Engineer: The target is large ribosomal subunit protein bL17: MRHGHGLRKLNRTSSHRLAMLQNMMNSLIEHEVIKTTVPKAKELRRVIEPMITLAKKPTVANKRLAFDRLRDRDSVVKLFGELGPRFAARPGGYTRILKMGFRVGDNAPMALVELVDRPEIKEEAAEQGAAE

The starting binder is an antibody Fv: VH: EVQLVQSGAEVKKPGASVKVSCKASGYTLADHAMHWVRQAPGQGLEWIGYILAKINDITYARKFQGRVTMTADTSTSTVYMELSSLRSEDTAVYYCARQKGLEGPYFAYWGQGTLVTVSS VL: DVQVTQSPSSLSASVGDRVTITCRSSQSVIDDYGINLFSWYLHKPGKAPQLLIYEASNRASGVPDRFSGSGSGTDFTLTISSLQPEDFATYYCQQNLLFIATFGQGTKVEIK

Here is the predicted structure of the unmutated complex.
């Protein structure tokens, strides 16, 4: 019988779920947007938002903790080098989940998960002409 | 500044295909969904679909399933919309428009439009 | 599928008039964050559509204060408090619940 919550560590099913969440976290850090099912999107939000909060304090200990959870060096570099500073002033809510209809075949409810405040372009020249 | 510049007007015969391009500048094409919308003469705006190149997420409106193909070339910052098996009712101005996820699930930036005329 | 009904399909007005356009969606467009996924556009022949209002009530950058949006869930209104010469155009509402955009059929605002 499969259970969502209230279960302590289970066999290979729990291990596969953790590996899936790890892969999704790394994808979200790299691309800042992923498409998945609604249940997986909610689980991803639950695990990624504490990781971003962790990245606001770029200590050696926190970087090691992040690497232990993500197991991907490039993700840790981006998490602490870009995402931590980007969200420094935001108390939470670093992600958005947009519902996207249903997948053909199994009719699974789909969602897009994105990081908020994604950089669009540099502001160029706007601050140049103010001196008078 | 964000700019979307589309290819020029096209005249096609029924049964042919058309491929309209939309060149984006001022941002990284792959990071944002690009939508296509058309307007036939005397008609309202009609959504065709979108492409989000970074994750290869492509969705077409049900009406256009099987006749439309959207592709992106990130090296040239260009999105393409190809519509096949053209009919006279496909005569319209075709627009590309950019969406920015949940922060902007709306079309703030539009191409200038491409007139496609289908006549025998 | 979500359907959007816009009214009126056309109206005649004079400069300075107050204009009201309504849209109704067949289902609520509120997302899990309490945000109405609903917007309004202005469209003139030969030009690209222009975003006026996003998230039901927020004016887009550069849009004058005479444009306002209101409503929530299924019923939405665009109001132009004092019509200007440049406002004679066709107006469209739009929902994008589930990333599928649906436009109203449009309201043509003509000079009387």

Where is the site?

Analyst: It lies mainly on strands, where nonpolar Val33, Leu98, Met100 and Leu112 sit among charged Lys35, Arg96, Lys99 and Glu114. Helices contribute His31 and Arg45, and loops Arg118 and Ile121. All structures and binding effects here are predictions, not experimental findings.

Binder residues carry H: or L: for the heavy or light chain, and target residues have no prefix. Numbering is sequential along each chain. The starting design has no reliably predicted pose.

Engineer: Could H:Asp31 to Asn boost affinity for the target?

Analyst: No, it is predicted to reduce binding. This CDR-H1 substitution removes a negative charge while keeping the size. Neither version has a dependable pose, so contacts cannot explain the loss.

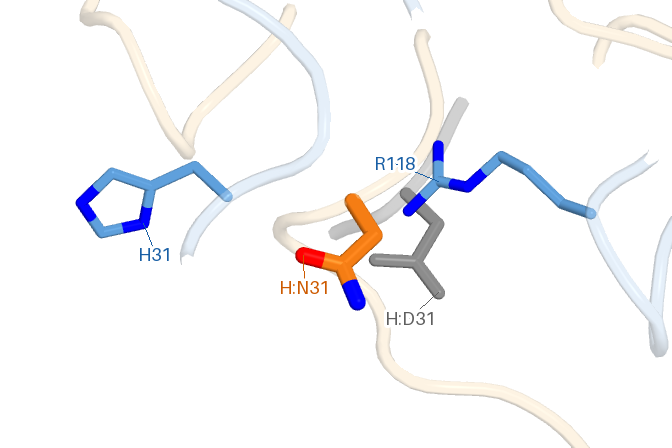
H:Asp31 to Asn, with the old side chain gray, the new one orange, and target His31 and Arg118 blue. Dashes in these pictures mark polar contacts in a single prediction; some don't hold up in repeat predictions, and the text doesn't count them.

Engineer: Would I regret ordering H:Asp31 to Gln, or be glad of it?

Analyst: You would probably regret it, as predicted binding gets worse. The pose remains uncertain, but two neutral amides of different lengths both fall short, which suggests the charge matters.

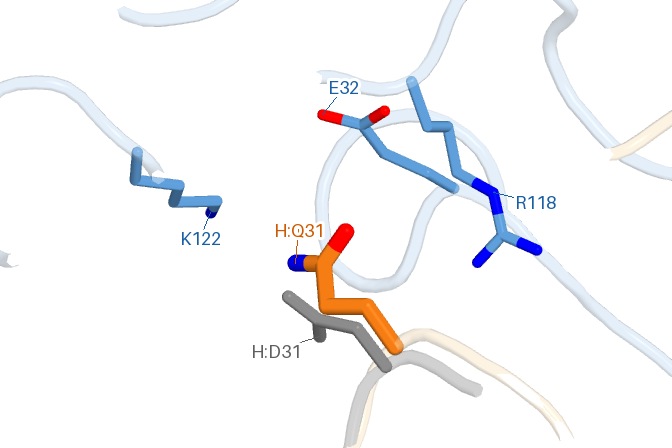
H:Asp31 to Gln, with target Glu32, Arg118 and Lys122.

Engineer: Do H:Gly26 to Tyr and H:Tyr109 to Asn together make a better or a worse binder?

Analyst: A worse one, by prediction. CDR-H1 gains an aromatic ring and CDR-H3 loses one. There are no trustworthy contacts to compare, and this variant alone cannot separate the two effects.

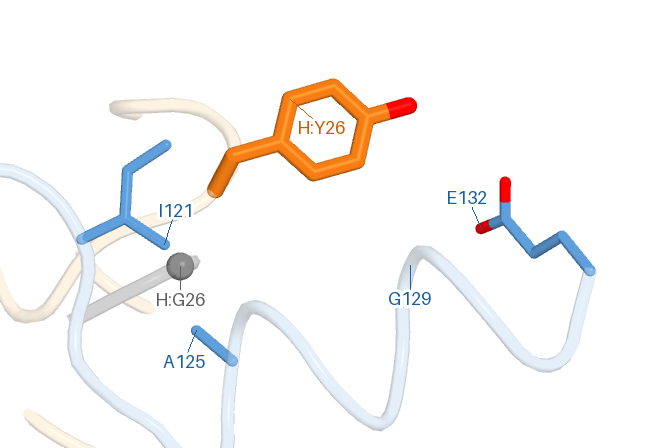
H:Gly26 to Tyr, with target Ile121, Ala125, Gly129 and Glu132.

Engineer: Would the variant with only H:Gly26 to Tyr bind better or worse than the start?

Analyst: Neither; it is predicted to bind about the same. The tyrosine makes no consistent contact with the target and is not kept. Its neutrality points to H:Tyr109 to Asn as the likely cause of the pair's loss.

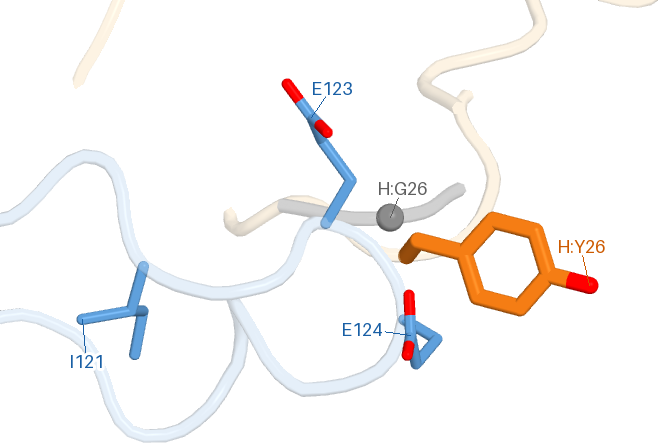
H:Gly26 to Tyr alone, with target Ile121, Glu123 and Glu124.

Engineer: How is binding affected by L:Ile35 to Trp?

Analyst: Negatively, in the prediction. A broad indole may fit this part of CDR-L1 less well than a compact branched side chain, though without a settled pose that is a guess.

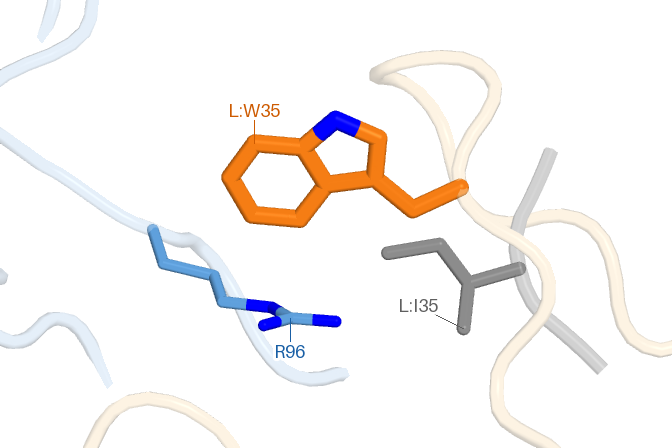
L:Ile35 to Trp, with target Arg96.

Engineer: Could L:Tyr33 to Trp strengthen binding?

Analyst: No, binding is expected to weaken. This CDR-L1 position stays aromatic but gains bulk and loses its hydroxyl. The placement is too uncertain to say which matters.

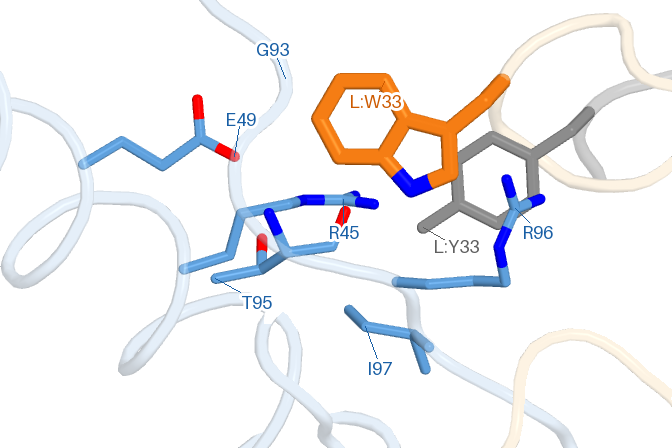
L:Tyr33 to Trp, with target Arg45, Glu49, Gly93, Thr95, Arg96 and Ile97.

Engineer: Would I be glad or sorry to have ordered H:Leu52 to Ala?

Analyst: Probably sorry, since modelled binding gets worse. Alanine removes nonpolar surface from CDR-H2, which might cost packing, but there are no reliable contacts to confirm it.

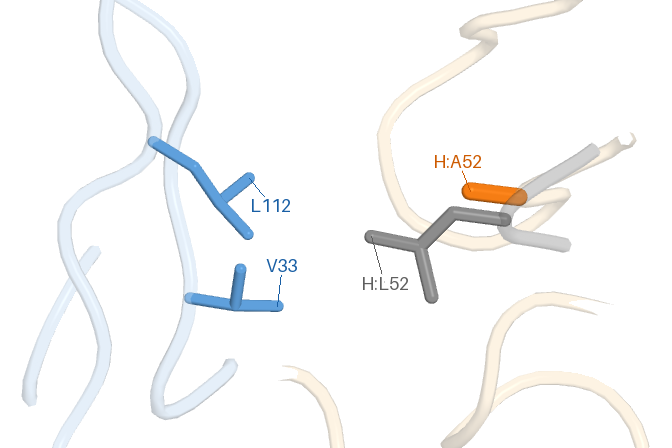
H:Leu52 to Ala, with target Val33 and Leu112.

Engineer: Does H:Asp31 to Tyr make this a better or a worse binder?

Analyst: A worse one, as computed, again with an unresolved pose. An aromatic ring replaces the acid no more successfully than the amides, consistent with a preference for negative charge. The start remains the best design so far.

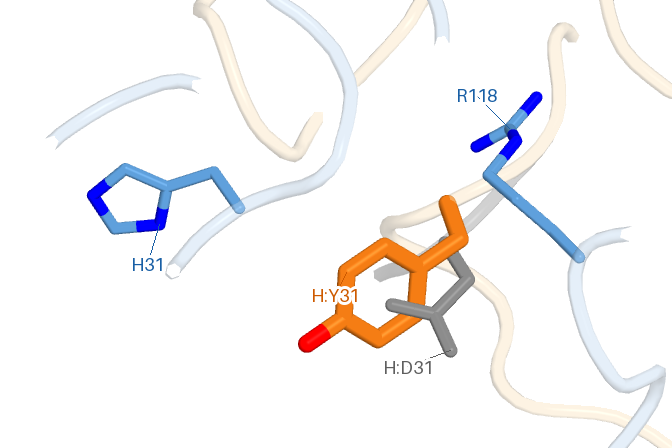
H:Asp31 to Tyr, with target His31 and Arg118.

Engineer: Would the H:Glu103 to Ala variant bind better or worse than that design?

Analyst: Better, by prediction, and it is carried forward. A credible pose now emerges, with this CDR-H3 alanine just grazing Leu98. So light a contact suggests that the benefit comes from removing glutamate, whose charge would be costly to shield from water beside a leucine.

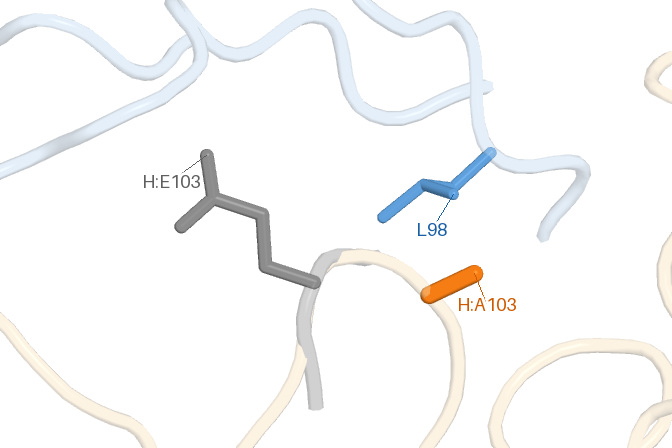
H:Glu103 to Ala, with target Leu98 and the old binder laid onto the new pose.

Engineer: What does L:Tyr33 to Lys do to binding?

Analyst: It makes predicted binding far worse. The tyrosine rests against Arg96 and Ile97 and hydrogen-bonds to the Ile97 backbone, whereas with lysine the binder has no dependable placement. Losing that ring and bond while bringing a positive charge toward Arg96 plausibly removes an anchor. Since tryptophan also fares worse, being aromatic seems insufficient here.

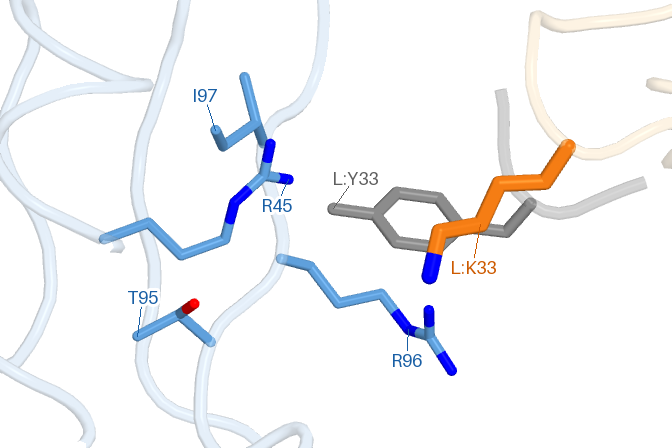
L:Tyr33 to Lys laid onto the earlier design's pose, with target Arg45, Thr95, Arg96 and Ile97.

Engineer: Could L:Leu98 to Glu raise affinity?

Analyst: No, it is expected to stay level. In CDR-L3, the leucine lies against Lys99, and the glutamate against both Lys99 and Met100. No salt bridge appears, which may be why the added charge brings no benefit. The leucine stays.

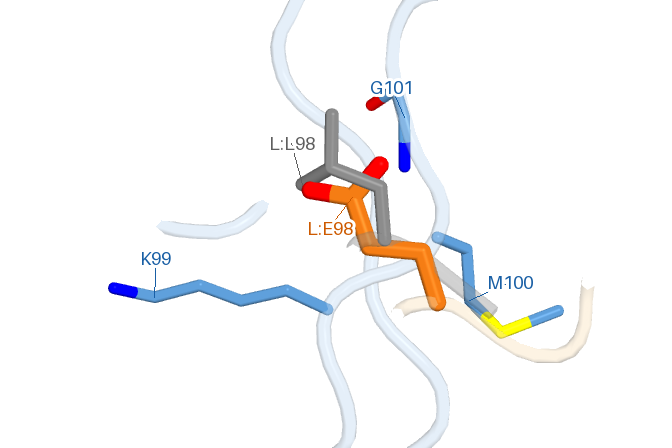
L:Leu98 to Glu, with target Lys99, Met100 and Gly101.

Engineer: Would I regret or welcome having ordered H:Thr28 to Gln?

Analyst: Neither, really, as predicted binding is about unchanged. This CDR-H1 residue trades glancing contacts with Glu120 and Lys122 for one with Ala126, suggesting a peripheral role. H:Leu102 also gains packing against Val116, but the substitution is not kept.

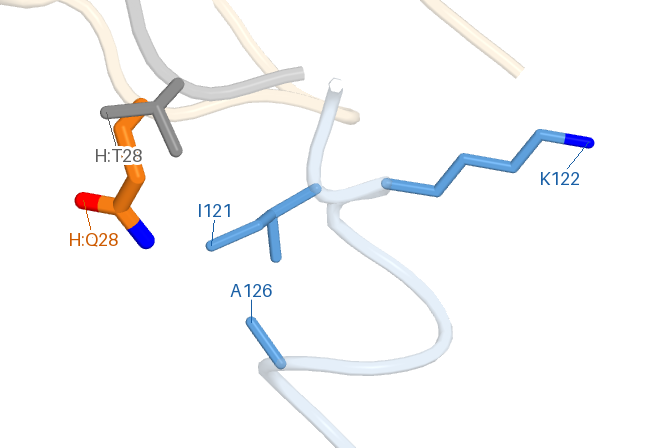
H:Thr28 to Gln, with target Ile121, Lys122 and Ala126.

Engineer: Do H:His32 to Tyr and H:Pro105 to Lys together give a better or a worse binder?

Analyst: A better one, in the prediction, and both are carried forward. In CDR-H1, the histidine only brushes Pro119 and Glu120, while the tyrosine sits against Glu120 and hydrogen-bonds to its backbone. In CDR-H3, the proline has no lasting target contact, while the lysine lightly meets Leu98 and Lys99.

Tyrosine's longer reach may help, as may freeing the loop from proline's constraint. The pose also shifts, and neither substitution can be credited alone.

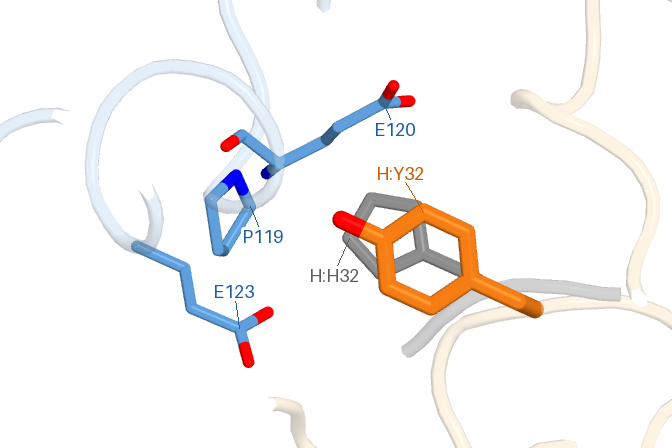
H:His32 to Tyr, with target Pro119, Glu120 and Glu123.

Engineer: Would the H:Ala33 to Met variant bind better or worse than the best design so far?

Analyst: Far better, as modelled, so it is kept. The CDR-H1 alanine makes no persistent contact, whereas methionine just reaches Leu112. That touch hardly explains so large a gain. However, the binder also repositions and H:Ala103 settles against Leu98, so the flexible side chain may help seat the loops on the nonpolar patch.

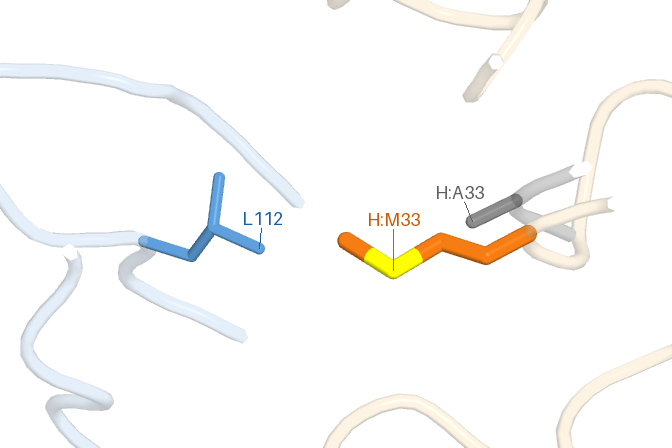
H:Ala33 to Met, with target Leu112.

Engineer: How is binding affected by H:Lys100 to Tyr together with H:Ala103 to Trp?

Analyst: Negatively, by prediction, so neither CDR-H3 substitution is kept. The tyrosine packs against Ala125 and Gln128, where the lysine has no stable contact. The tryptophan meets Arg96 and Leu98, as alanine already does.

The pose moves, adding a salt bridge from H:Arg98 to Glu124 and a hydrogen bond from H:Tyr109 to Gln128, but also bringing H:Asp31 near the similarly charged Glu120. Repulsion or crowding may outweigh the added contacts, though the two substitutions cannot be judged separately.

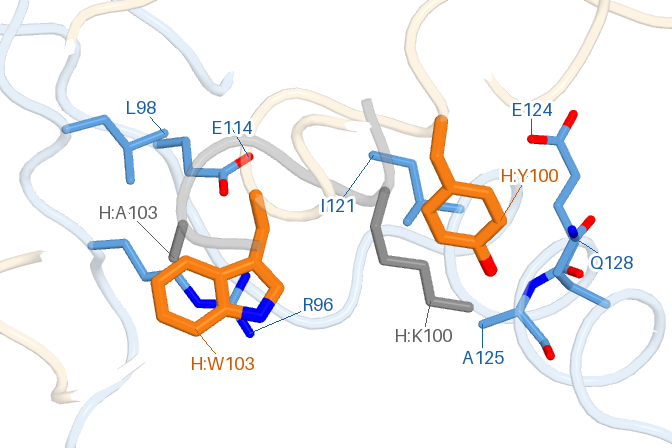
H:Ala103 to Trp and H:Lys100 to Tyr, with target Arg96, Leu98, Glu114, Ile121, Glu124, Ala125 and Gln128.

Engineer: Could H:Met33 to Trp boost affinity?

Analyst: No, predicted binding falls sharply. Tryptophan presses on Leu112 more fully than methionine, and H:Leu102 and L:Tyr33 gain contact with Leu98. But the binder shifts, H:Asp31 loses its salt bridge to Arg118, and both H:Lys54 and H:Leu102 come away from Val33. The rigid ring seems to gain local packing at the expense of the surrounding interface, and methionine stays.

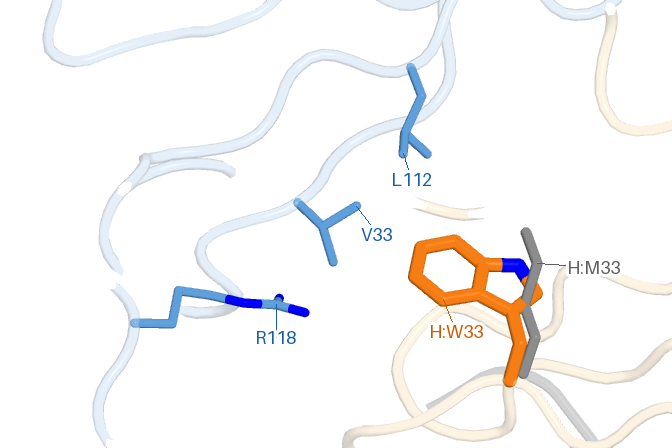
H:Met33 to Trp, with target Val33, Leu112 and Arg118.

Engineer: Which design ranks best overall?

Analyst: The one combining H:Glu103 to Ala, H:His32 to Tyr, H:Pro105 to Lys and H:Ala33 to Met. It has a confidently modelled interface and is predicted to bind far better than the start. Its sequence is: VH: EVQLVQSGAEVKKPGASVKVSCKASGYTLADYMMHWVRQAPGQGLEWIGYILAKINDITYARKFQGRVTMTADTSTSTVYMELSSLRSEDTAVYYCARQKGLAGKYFAYWGQGTLVTVSS VL: DVQVTQSPSSLSASVGDRVTITCRSSQSVIDDYGINLFSWYLHKPGKAPQLLIYEASNRASGVPDRFSGSGSGTDFTLTISSLQPEDFATYYCQQNLLFIATFGQGTKVEIK

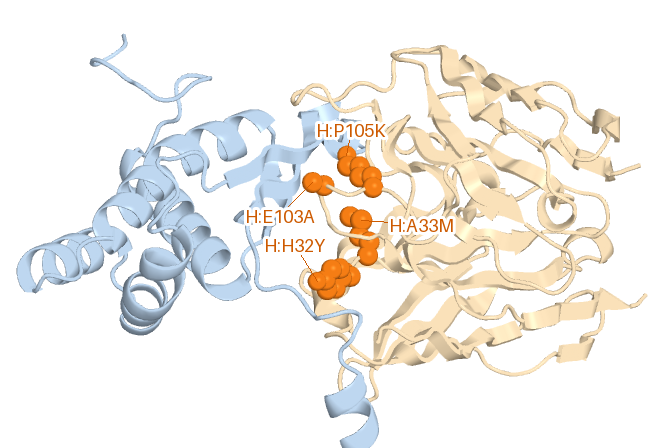
The whole final complex, with the target pale blue, the binder pale orange, and side chains that differ from the start as orange spheres.

Engineer: What does this target want from a binder?

Analyst: The predictions favor nonpolar side chains across its strands. H:Leu102 covers Val33, Leu112 and Glu114, H:Ile55 meets Val33, and L:Phe99 lies on Leu98, Met100 and Leu112. L:Leu98 adds contact with Lys99 and Met100, though glutamate serves about as well there. H:Lys54 rests on His31 and Val33 despite the nearby positive charge of Arg118.

Around that patch, they favor acids facing the target's basic residues: H:Asp31 with Arg118, H:Asp57 with Lys35, and L:Asp32 with Lys99. The first of these salt bridges may explain why all three neutral replacements of H:Asp31 fare worse. They also favor keeping L:Tyr33 against Arg96 and the Ile97 backbone, along with small H:Ala103, flexible H:Met33, and H:Tyr32 and H:Lys105 as a pair.

They argue against glutamate at H:103, shortening H:Leu52, and tryptophan at H:33, L:33 or L:35. Added bulk can make new contacts and still lower predicted binding, so a side chain should fill its space without displacing the contacts around it.